Residue replacements in a nanobody modelled against an anti-sigma factor antagonist

The starting design was a nanobody (VHH) that sat against a mostly helical face of an anti-sigma factor antagonist from Pseudomonadota, touching it with all three CDR loops and part of its framework. All structures and binding effects described here were predicted by a model, and none was measured in an experiment.

Target sequence: MTMEIQDADSVTVFTPIGRLDSNSSAGAEKQVAERIGAGAKRIVFDFSRLDYVSSAGLRVILMAAKQLRPLGGKLAICCMNAQIRDVFEMSGLLSLLVICDSRDAATSSVAG

Starting nanobody: EVQLVESGGGLVQAGGSLRLSCVASGIDISDKVMAWYRQPPGNERDWVATIITYIGFEADSVKGRFTVSRDNAKNTLYLQMNSLEPEDTATYYCWDSQHRIWGQGTLVTVSS

This is the structural model for those sequences.
């Protein structure tokens, strides 16, 4: 699994590619934690290239949100396919996380 | 064939405790998002709790009283319910994110 990382205007965008599962999540979690630890406080997860997320993959998102809370940081997720959105809905996560239809909307939500 | 079987329900007095079990067969729940829902008499199903890896989240209405957990070796999801109130009376269901299926439910009745 590959995850692209882009920084623009104090927003850090993580774009996981393919599958975020038990095989890939540890590496993704480390990359995210390092960026937040280095000062990134405005985080977007762009799911436009993500086909699948497992329980381990969702932990990456939740640990990022946990790390950001004491820092006053913000996190949004965008561009979910229908299958991933259903998992978030049925797991109760839609009401706990900021979910946007586009990268621009997600970037605006964490910037402002 | 994938099946989820809930058990552990029954009649309990207010203030009491119950532990619900959801035994899965035909799937391995270890890397799945699993959830508990409940359906009070005459009402729709409400989200109760979700477990992602070993991280549990409970709805605000039950937070501090209910705890979701799992035992991957037994392929079983649990819901520990403490300080039960009459408002907790419902049929409780478990849900599996991979196959998006429900169990048949286990009835919990809390008497005052």
């Amino acid at each position: 699994m590959t995850m692209e990382i882009q920084d623009a205007d104090s927003v850090t965008v993580f774009t996981p590619i393919g599958r975020l599962d038990s095989n890939s999540s540890a590496g993704a979690e480390k990359q995210v934690a390092e960026r937040i630890g280095a000062g990134a406080k405005r985080i977007v997860f762009d799911f436009s290239r993500l086909d699948y997320v497992s329980s381990a993959g969702l932990r990456v998102i939740l640990m990022a949100a946990k790390q950001l809370r004491p820092l006053g940081g913000k996190l949004a997720i965008c561009c979910m396919n229908a299958q991933i959105r259903d998992v978030f809905e049925m797991s109760g996560l839609l009401s706990l996380l900021v979910i946007c239809d586009s990268r621009d909307a997600a970037t605006s939500s964490v910037a402002g | 064939e994938v099946q989820l079987v809930e058990s552990g329900g029954g009649l309990v007095q207010a203030g009491g405790s119950l532990r619900l079990s959801c035994v899965a067969s035909g799937i391995d729940i270890s890397d799945k998002v699993m959830a508990w829902y409940r359906q009070p008499p005459g009402n729709e199903r409400d989200w109760v709790a979700t477990i992602i890896t070993y991280i549990g989240f409970e709805a605000d209405s039950v937070k501090g009283r209910f705890t979701v957990s799992r035992d991957n070796a037994k392929n079983t999801l649990y819901l520990q319910m403490n300080s039960l109130e009459p408002e907790d009376t419902a049929t409780y269901y478990c849900w599996d994110s991979q196959h998006r299926i429900w169990g048949q439910g286990t009835l919990v009745t809390v008497s005052s």

Residues are numbered sequentially along each chain rather than by an antibody scheme, and belong to the nanobody unless assigned to the target. In CDR1, Asp31 hydrogen-bonded to target Ser54, Ser55 and Ala56. In CDR2, Ile52 lay against a largely hydrophobic patch around target Leu58, Leu62 and Leu93. Framework Tyr37 and Trp102 joined Trp95 of CDR3 around target Met90, and Arg100 formed a salt bridge with target Asp86. Each mutant was made from, and compared with, the best design so far, called the parent sequence.

The first mutant changed Val33 to Leu in CDR1, where the valine rested on target Ser55. Predicted binding was essentially unchanged, and the parent sequence was retained. Leu33 reached target Ser91 and hydrogen-bonded through its backbone to target Ser55, but Asp31 and Thr53 lost their backbone bonds to that serine. The gains and losses may have cancelled.

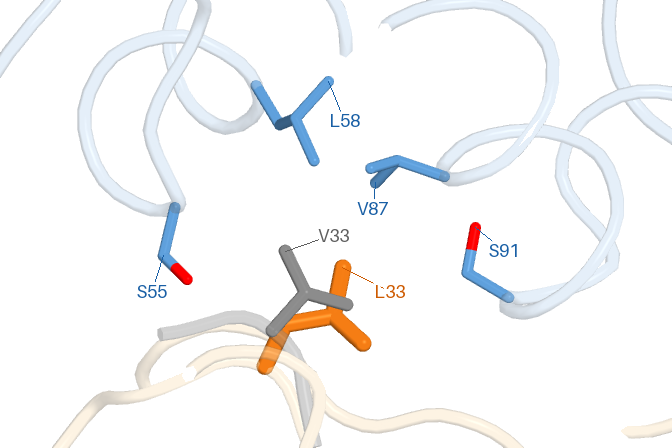
Val33 to Leu beside target Ser55, Leu58, Val87 and Ser91, with the old side chain in gray, the new one in orange and target residues in blue. Only one of the repeated predictions is pictured each time, with dashes for its possible hydrogen bonds; a bond that most other predictions lack is treated as absent in the text.

The next replacement, Lys32 to Val, involved a CDR1 residue that only grazed target Ser55. This mutant was far more likely to bind, by the model, and became the parent sequence. Val32 made no more contact than the lysine had, but neighbouring Asp31 gained hydrogen bonds to the backbone and side chain of target Ser22. The benefit was probably indirect, perhaps because a beta-branched residue helped to position the loop.

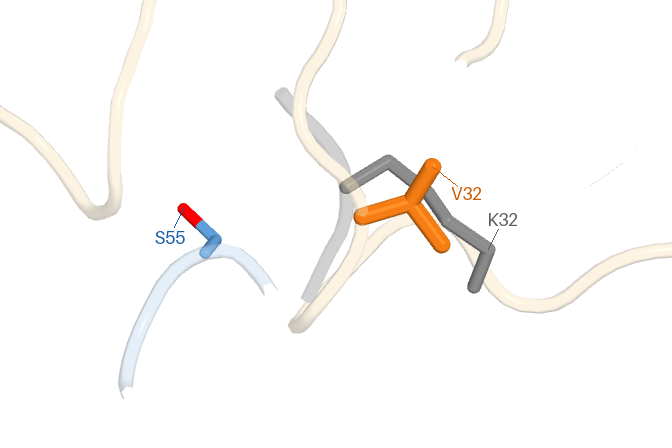
Lys32 to Val near target Ser55.

Two CDR2 replacements, Ile52 to Leu and Ile55 to Phe, were tested together. Ile52 contacted target Ser55, Leu58, Leu62 and Leu93, whereas Ile55 hardly reached target Met63. Predicted binding was reduced, and neither was kept. Phe55 settled on target Leu62, which Phe57 left for target Leu93, while Leu52 made only faint contacts and Thr53 withdrew from target Arg59. The pair apparently rearranged the hydrophobic packing and left it looser.

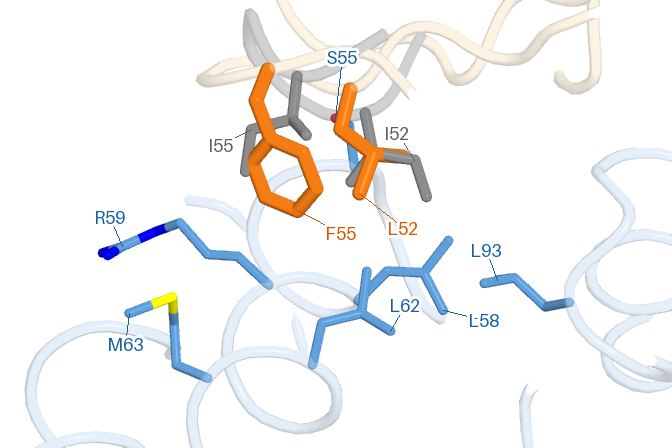
Ile52 to Leu and Ile55 to Phe with target Ser55, Leu58, Arg59, Leu62, Met63 and Leu93.

Another mutant combined Asp31 to Tyr, Phe57 to Val, Ser97 to Tyr and Arg100 to Asn. Asp31 held the polar network around target Ser22 and Ser54, and Phe57 covered target Leu62 and Leu96. In CDR3, Ser97 touched target Val87, and Arg100 engaged target Gln83 and Asp86. Predicted binding fell sharply, and the mutant was discarded. The model could not place it reliably, plausibly because hydrogen bonds, an aromatic contact and a charge pair were disturbed at once.

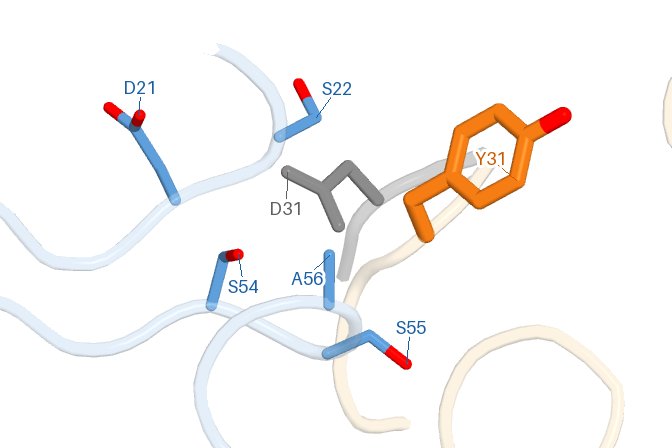
Asp31 to Tyr, overlaid on the parent's pose, near target Asp21, Ser22, Ser54, Ser55 and Ala56.

Gln98 to Asp altered a CDR3 residue with no consistent target contact. By the model, the mutant was less likely to bind, so the parent sequence stood. Asp98 hydrogen-bonded to the backbone and side chain of target Ser55, and Val33 and Ser97 also bonded to that serine. However, Asp31 lost its bonds to target Ser22 and Ser54, suggesting that the two aspartates competed for one small polar site.

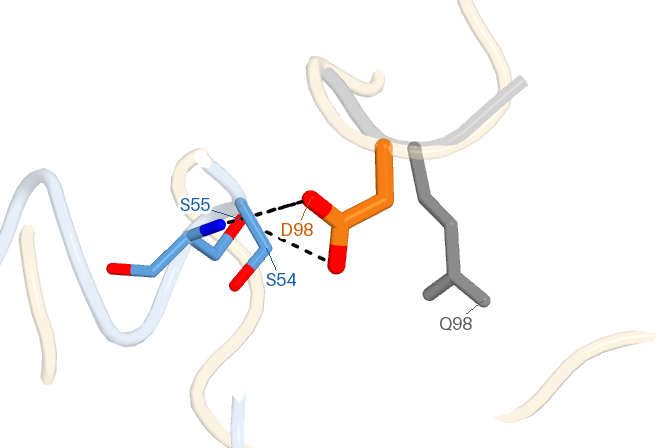
Gln98 to Asp at target Ser54 and Ser55, with the parent laid onto the mutant's pose.

Phe57 to Ser was paired with Ser97 to Ala, changing the residue over target Leu62 and Leu96 and the one against target Val87. The model rated binding much less likely, and both were dropped. No dependable pose emerged. Serine could hardly cover two leucines as an aromatic ring had, which is a likely cause, although the alanine may have contributed.

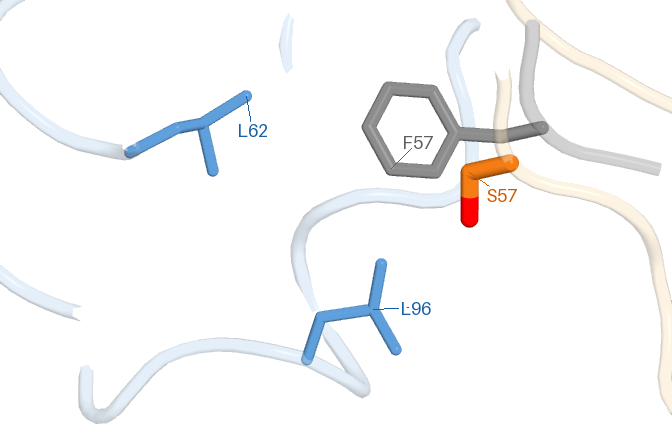
Phe57 to Ser beside target Leu62 and Leu96.

CDR2 was then given Tyr54 to Glu, Ile55 to Phe and Glu58 to Tyr. Tyr54 and Glu58 had no lasting contacts, and Ile55 only brushed target Met63. Predicted binding improved, and all three entered the parent sequence. Glu54 formed a salt bridge with target Arg59, Phe55 lay against target Met63, and Tyr58 made no regular contact. An acid facing the arginine and a ring on the methionine both suited this helix chemically, but their contributions were not separated.

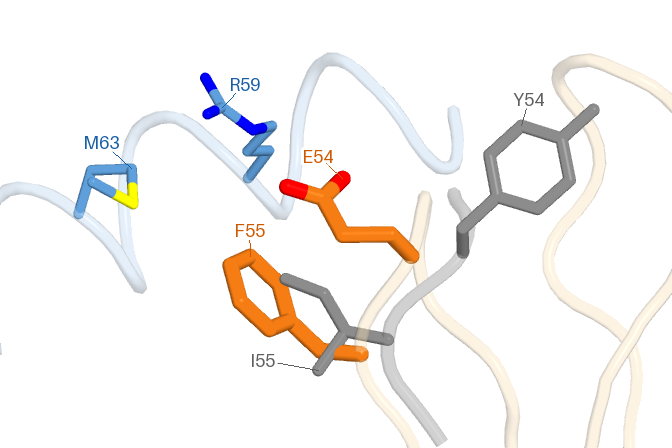
Ile55 to Phe and Tyr54 to Glu with target Arg59 and Met63.

Val33 to Gly and Phe55 to Arg followed. The valine sat against target Ser55 and Val87, and the phenylalanine against target Met63. A large reduction in predicted binding left the parent sequence in place, and the complex could not be modelled with confidence. Glycine may have left a cavity, while arginine would have brought positive charge close to target Arg59 and Lys66.

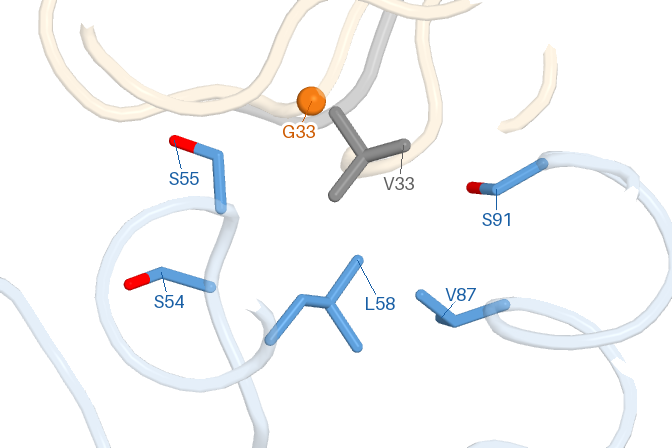
Val33 to Gly near target Ser54, Ser55, Leu58, Val87 and Ser91.

The next mutant carried Asp31 to Gly, Ile52 to Leu and Gln98 to Asp. Asp31 bonded to target Ser22, Ser54, Ser55 and Ala56, Ile52 occupied the leucine patch, and Gln98 lightly touched target Tyr52. It was less likely to bind, by the model, and was set aside. Asp98 bonded to target Ser55, which Gly31 scarcely met, and Leu52 contacted target Leu58, Arg59 and Leu62. Phe55 reached target Lys66, but the Glu54 salt bridge and the Thr53 backbone bond disappeared. The new contacts seemingly did not make up for these losses and that of the Asp31 network.

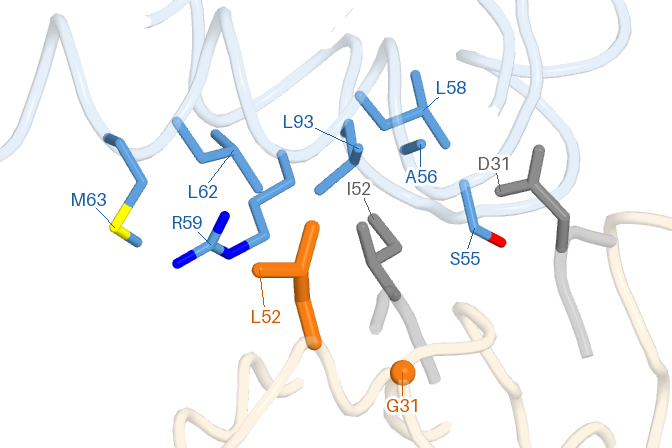
Ile52 to Leu and Asp31 to Gly with target Ser55, Ala56, Leu58, Arg59, Leu62 and Leu93.

Asp31 to Ser, Thr53 to Val, Phe55 to Tyr and Arg100 to Lys were made together. Asp31 held its polar network, Thr53 touched target Ser55 and Arg59, Phe55 covered target Met63, and Arg100 paired with target Asp86. Predicted binding was greatly reduced, and none was adopted. Val53 and Tyr55 preserved the packing, but Val53 lacked the backbone bond to target Ser55, Ser31 kept only a backbone bond there, and Lys100 formed no salt bridge. Even these fairly conservative replacements seem to have cost too much polar contact.

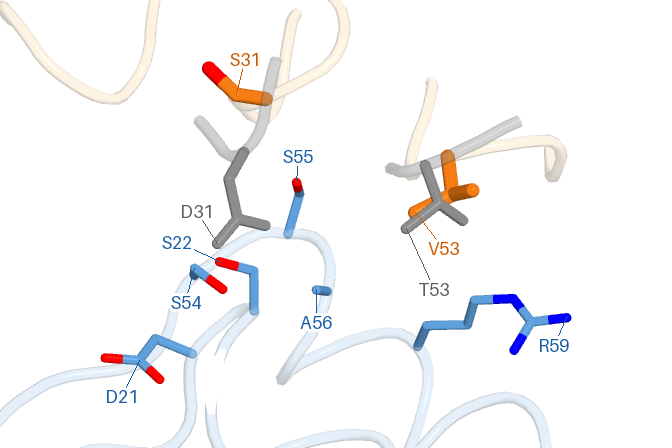
Asp31 to Ser and Thr53 to Val near target Ser22, Ser54, Ser55, Ala56 and Arg59.

Asp31 to Gly was next combined with Thr53 to Asp. Both original residues hydrogen-bonded to target Ser55, with Asp31 also reaching target Ser22 and Thr53 lying on target Arg59. The mutant was far less likely to bind, by the model, and was not pursued. Asp53 formed a salt bridge with target Arg59, but the nanobody shifted, pulling Trp47 and Thr50 off target Ser91 and Ile52 off target Ser55. Removing Asp31 with no substitute for its bonds may have let the pose slip.

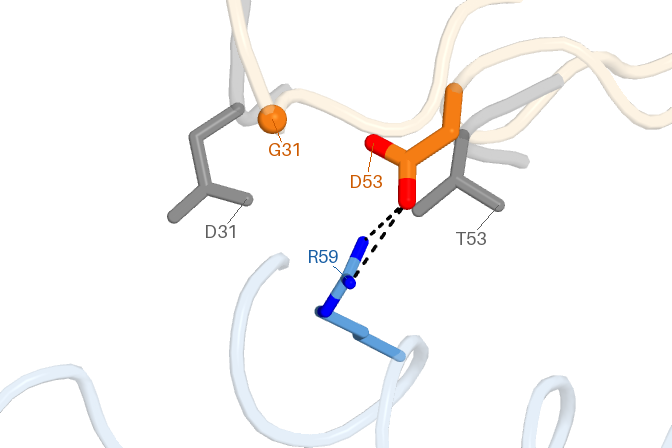
Asp31 to Gly and Thr53 to Asp with target Arg59, the parent laid onto the mutant's pose.

A further mutant contained Asp31 to Lys, Glu54 to Asp, Phe55 to Leu and Ser97 to Asp. The original residues engaged, respectively, the target's serine cluster, Arg59, Met63 and Val87. Predicted binding dropped steeply, leaving the parent sequence as it was. Asp54 kept the salt bridge and Leu55 touched target Leu62 and Met63, but Lys31 retained only a backbone bond to target Ser55, and Asp97 barely met target Val87. The lost network and a charge beside the hydrophobic valine were plausible causes.

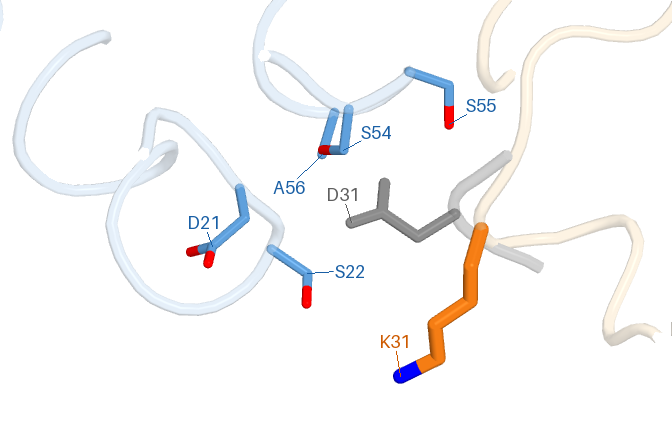
Asp31 to Lys near target Asp21, Ser22, Ser54, Ser55 and Ala56.

Asp31 to Gly, Ile52 to Leu and Gln98 to Asp were then revisited with the addition of Ser97 to Asn. The parent had Asp31 at the serine cluster, Ile52 on the leucine patch, Ser97 on target Val87 and Gln98 almost free. Predicted binding was improved, and this mutant became the parent sequence. Gly31, Leu52 and Asp98 behaved much as before, while Asn97 rested on target Ser91 and hydrogen-bonded to the backbones of target Val87 and Ser91. Because the other three replacements had reduced predicted binding without it, Asn97 made the difference in this background, probably because its amide reached backbone groups that serine had not.

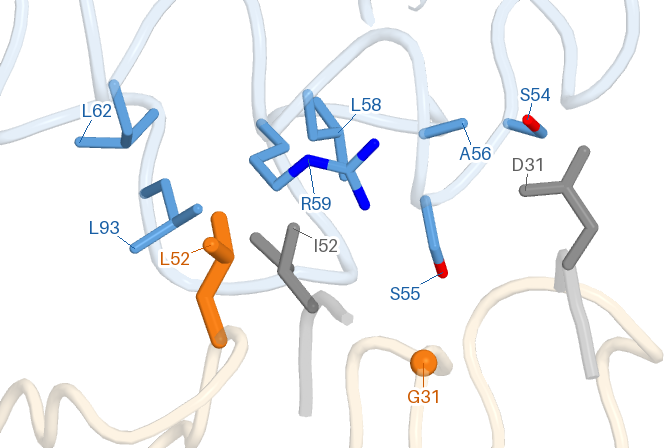
Ile52 to Leu and Asp31 to Gly beside target Ser54, Ser55, Ala56, Leu58, Arg59 and Leu62.

Leu52 to Tyr, Phe55 to Ile and Asn97 to Phe came next. Leu52 touched target Leu58, Arg59 and Leu62, Phe55 spanned target Met63 and Lys66, and Asn97 bonded to the target backbone. The model found this mutant less likely to bind, and it was not retained. Phe97 packed broadly, including against target Leu58, Val87 and Phe88, but could not form the amide's hydrogen bonds. Tyr52 kept only target Leu62, and Ile55 had no stable contact. The added bulk in CDR3 apparently did not repay the lost bonds and weaker CDR2 packing.

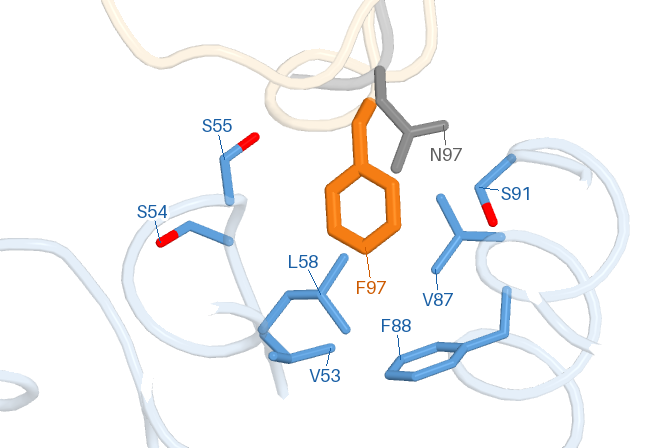
Asn97 to Phe among target Ser54, Ser55, Leu58, Val87, Phe88 and Ser91.

Val33 to Leu and Thr53 to Asp were tested as a pair. Val33 now contacted target Ser55 and Leu58, and Thr53 lay on target Arg59. The mutant was more likely to bind, by the model, and took over as the parent sequence. Leu33 kept the backbone bond to target Ser55 and reached target Ser91. Asp53 formed a salt bridge with target Arg59, Glu54 paired with target Arg59 and Lys66, and Leu52 gained target Ser55. Neither replacement had brought a gain in its earlier setting, so the hold provided by Asn97 and Asp98 may have allowed the pair to help.

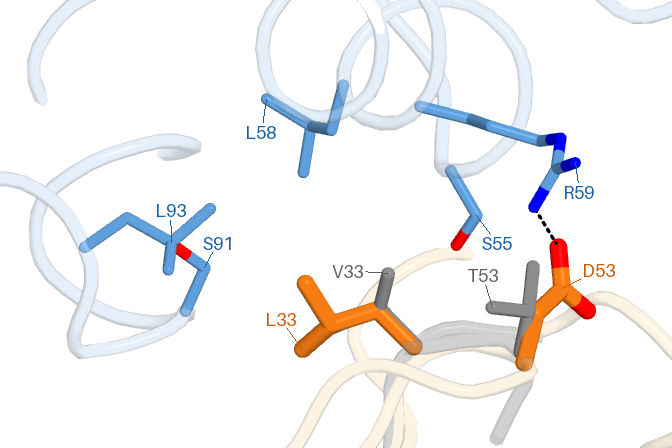
Val33 to Leu and Thr53 to Asp with target Ser55, Leu58, Arg59, Ser91 and Leu93.

Another set comprised Val32 to Ala, Phe57 to Asp, Asn97 to Val and Arg100 to Lys. Val32 skimmed target Ser55, Phe57 covered target Leu62, Leu93 and Leu96, Asn97 bonded to target Val87 and Ser91, and Arg100 paired with target Asp86. Predicted binding was much reduced, and the set was rejected. Ala32 remained peripheral, Asp57 kept only target Leu96, Val97 touched target Ser55 without hydrogen bonding, and Lys100 again made no salt bridge. Placing a charge on the leucine patch probably compounded the polar losses.

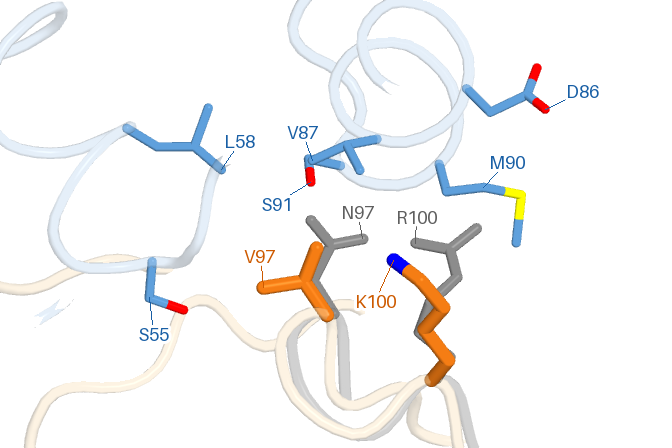
Asn97 to Val and Arg100 to Lys near target Ser55, Asp86, Val87, Met90 and Ser91.

Glu54 to Leu was examined alone, at the residue that formed salt bridges with target Arg59 and Lys66. Predicted binding stayed about the same, and the parent sequence kept its glutamate. Leu54 made no persistent contact, and Leu52 lost target Ser55. The salt bridges thus appeared dispensable here, perhaps because they were exposed to solvent and Asp53 could still pair with the arginine.

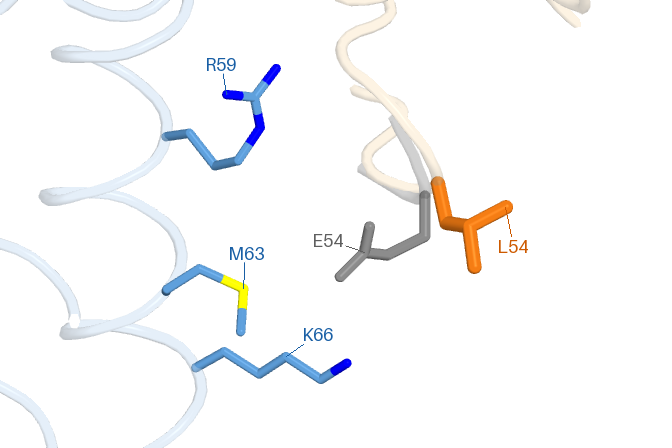
Glu54 to Leu near target Arg59, Met63 and Lys66.

Leu52 to Val, Phe57 to Gly and Asp98 to Gln were introduced together. Leu52 contacted target Ser55, Leu58 and Arg59, Phe57 covered the target leucines, and Asp98 bonded to target Ser55. By the model, binding became far less likely, so none was carried forward. Val52 touched target Arg59 and Leu62, but Gly57 and Gln98 made only glancing contacts. Arg100 also lost its salt bridge and Asn97 its bond to target Val87, suggesting that the whole interface had loosened.

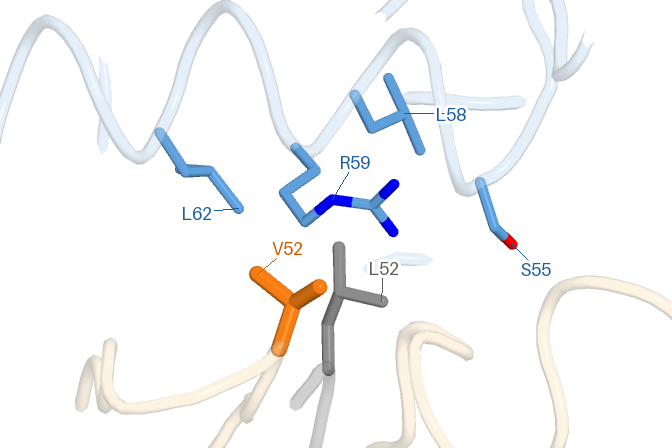
Leu52 to Val beside target Ser55, Leu58, Arg59 and Leu62.

Leu33 to Tyr was combined with Arg100 to Thr. Leu33 lay between target Ser55 and Ser91, and Arg100 paired with target Asp86. Predicted binding was severely reduced, and the parent sequence was kept. The model found no convincing pose. Tyrosine may have been too large for the space, and threonine could not supply the positive charge.

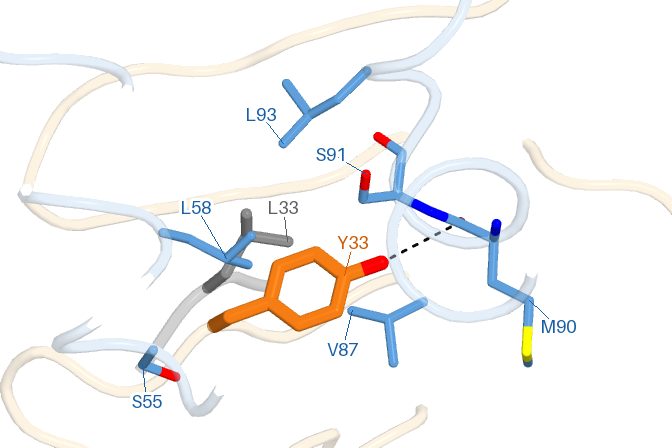
Leu33 to Tyr among target Ser55, Leu58, Val87, Met90, Ser91 and Leu93.

The best design overall was the parent sequence established by Val33 to Leu and Thr53 to Asp. It differed from the start at Gly31, Val32, Leu33, Leu52, Asp53, Glu54, Phe55, Tyr58, Asn97 and Asp98. Its interface was modelled with confidence, and its predicted binding was greatly improved over that of the starting design.

Final nanobody: EVQLVESGGGLVQAGGSLRLSCVASGIDISGVLMAWYRQPPGNERDWVATILDEFGFYADSVKGRFTVSRDNAKNTLYLQMNSLEPEDTATYYCWDNDHRIWGQGTLVTVSS

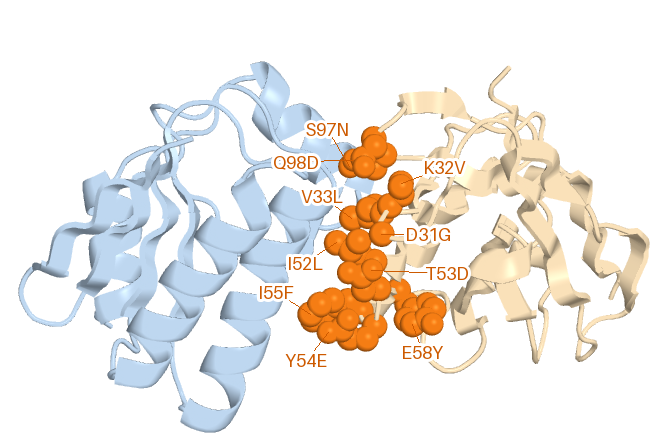
The final complex, with the target in pale blue, the nanobody in pale orange and the side chains that differ from the start as orange spheres.

The predictions favored a binder that covered the target's hydrophobic helical surface and secured the polar groups around it. Leu52, Phe55 and Phe57 supplied aliphatic and aromatic cover for target Leu58, Leu62, Met63, Leu93 and Leu96, while Tyr37, Trp95 and Trp102, which were never varied, surrounded target Met90. Target Ser55 was best served by a nearby aspartate, first Asp31 and later Asp98, and the backbone at target Val87 and Ser91 by the amide of Asn97. Arg100 matched target Asp86, and acidic residues suited target Arg59, although Glu54 could be spared with Asp53 present. In CDR1, the model preferred valine to lysine at position 32 and accepted a medium-sized aliphatic residue at position 33.

The predictions disfavored small or charged residues in place of Phe57, any tested substitute for Arg100, including lysine, and glycine or tyrosine at position 33, although each was tried only alongside other replacements. They also argued against aspartates at both 31 and 98, and against giving up Asp31 without the new hydrogen bonds from Asn97 and Asp98.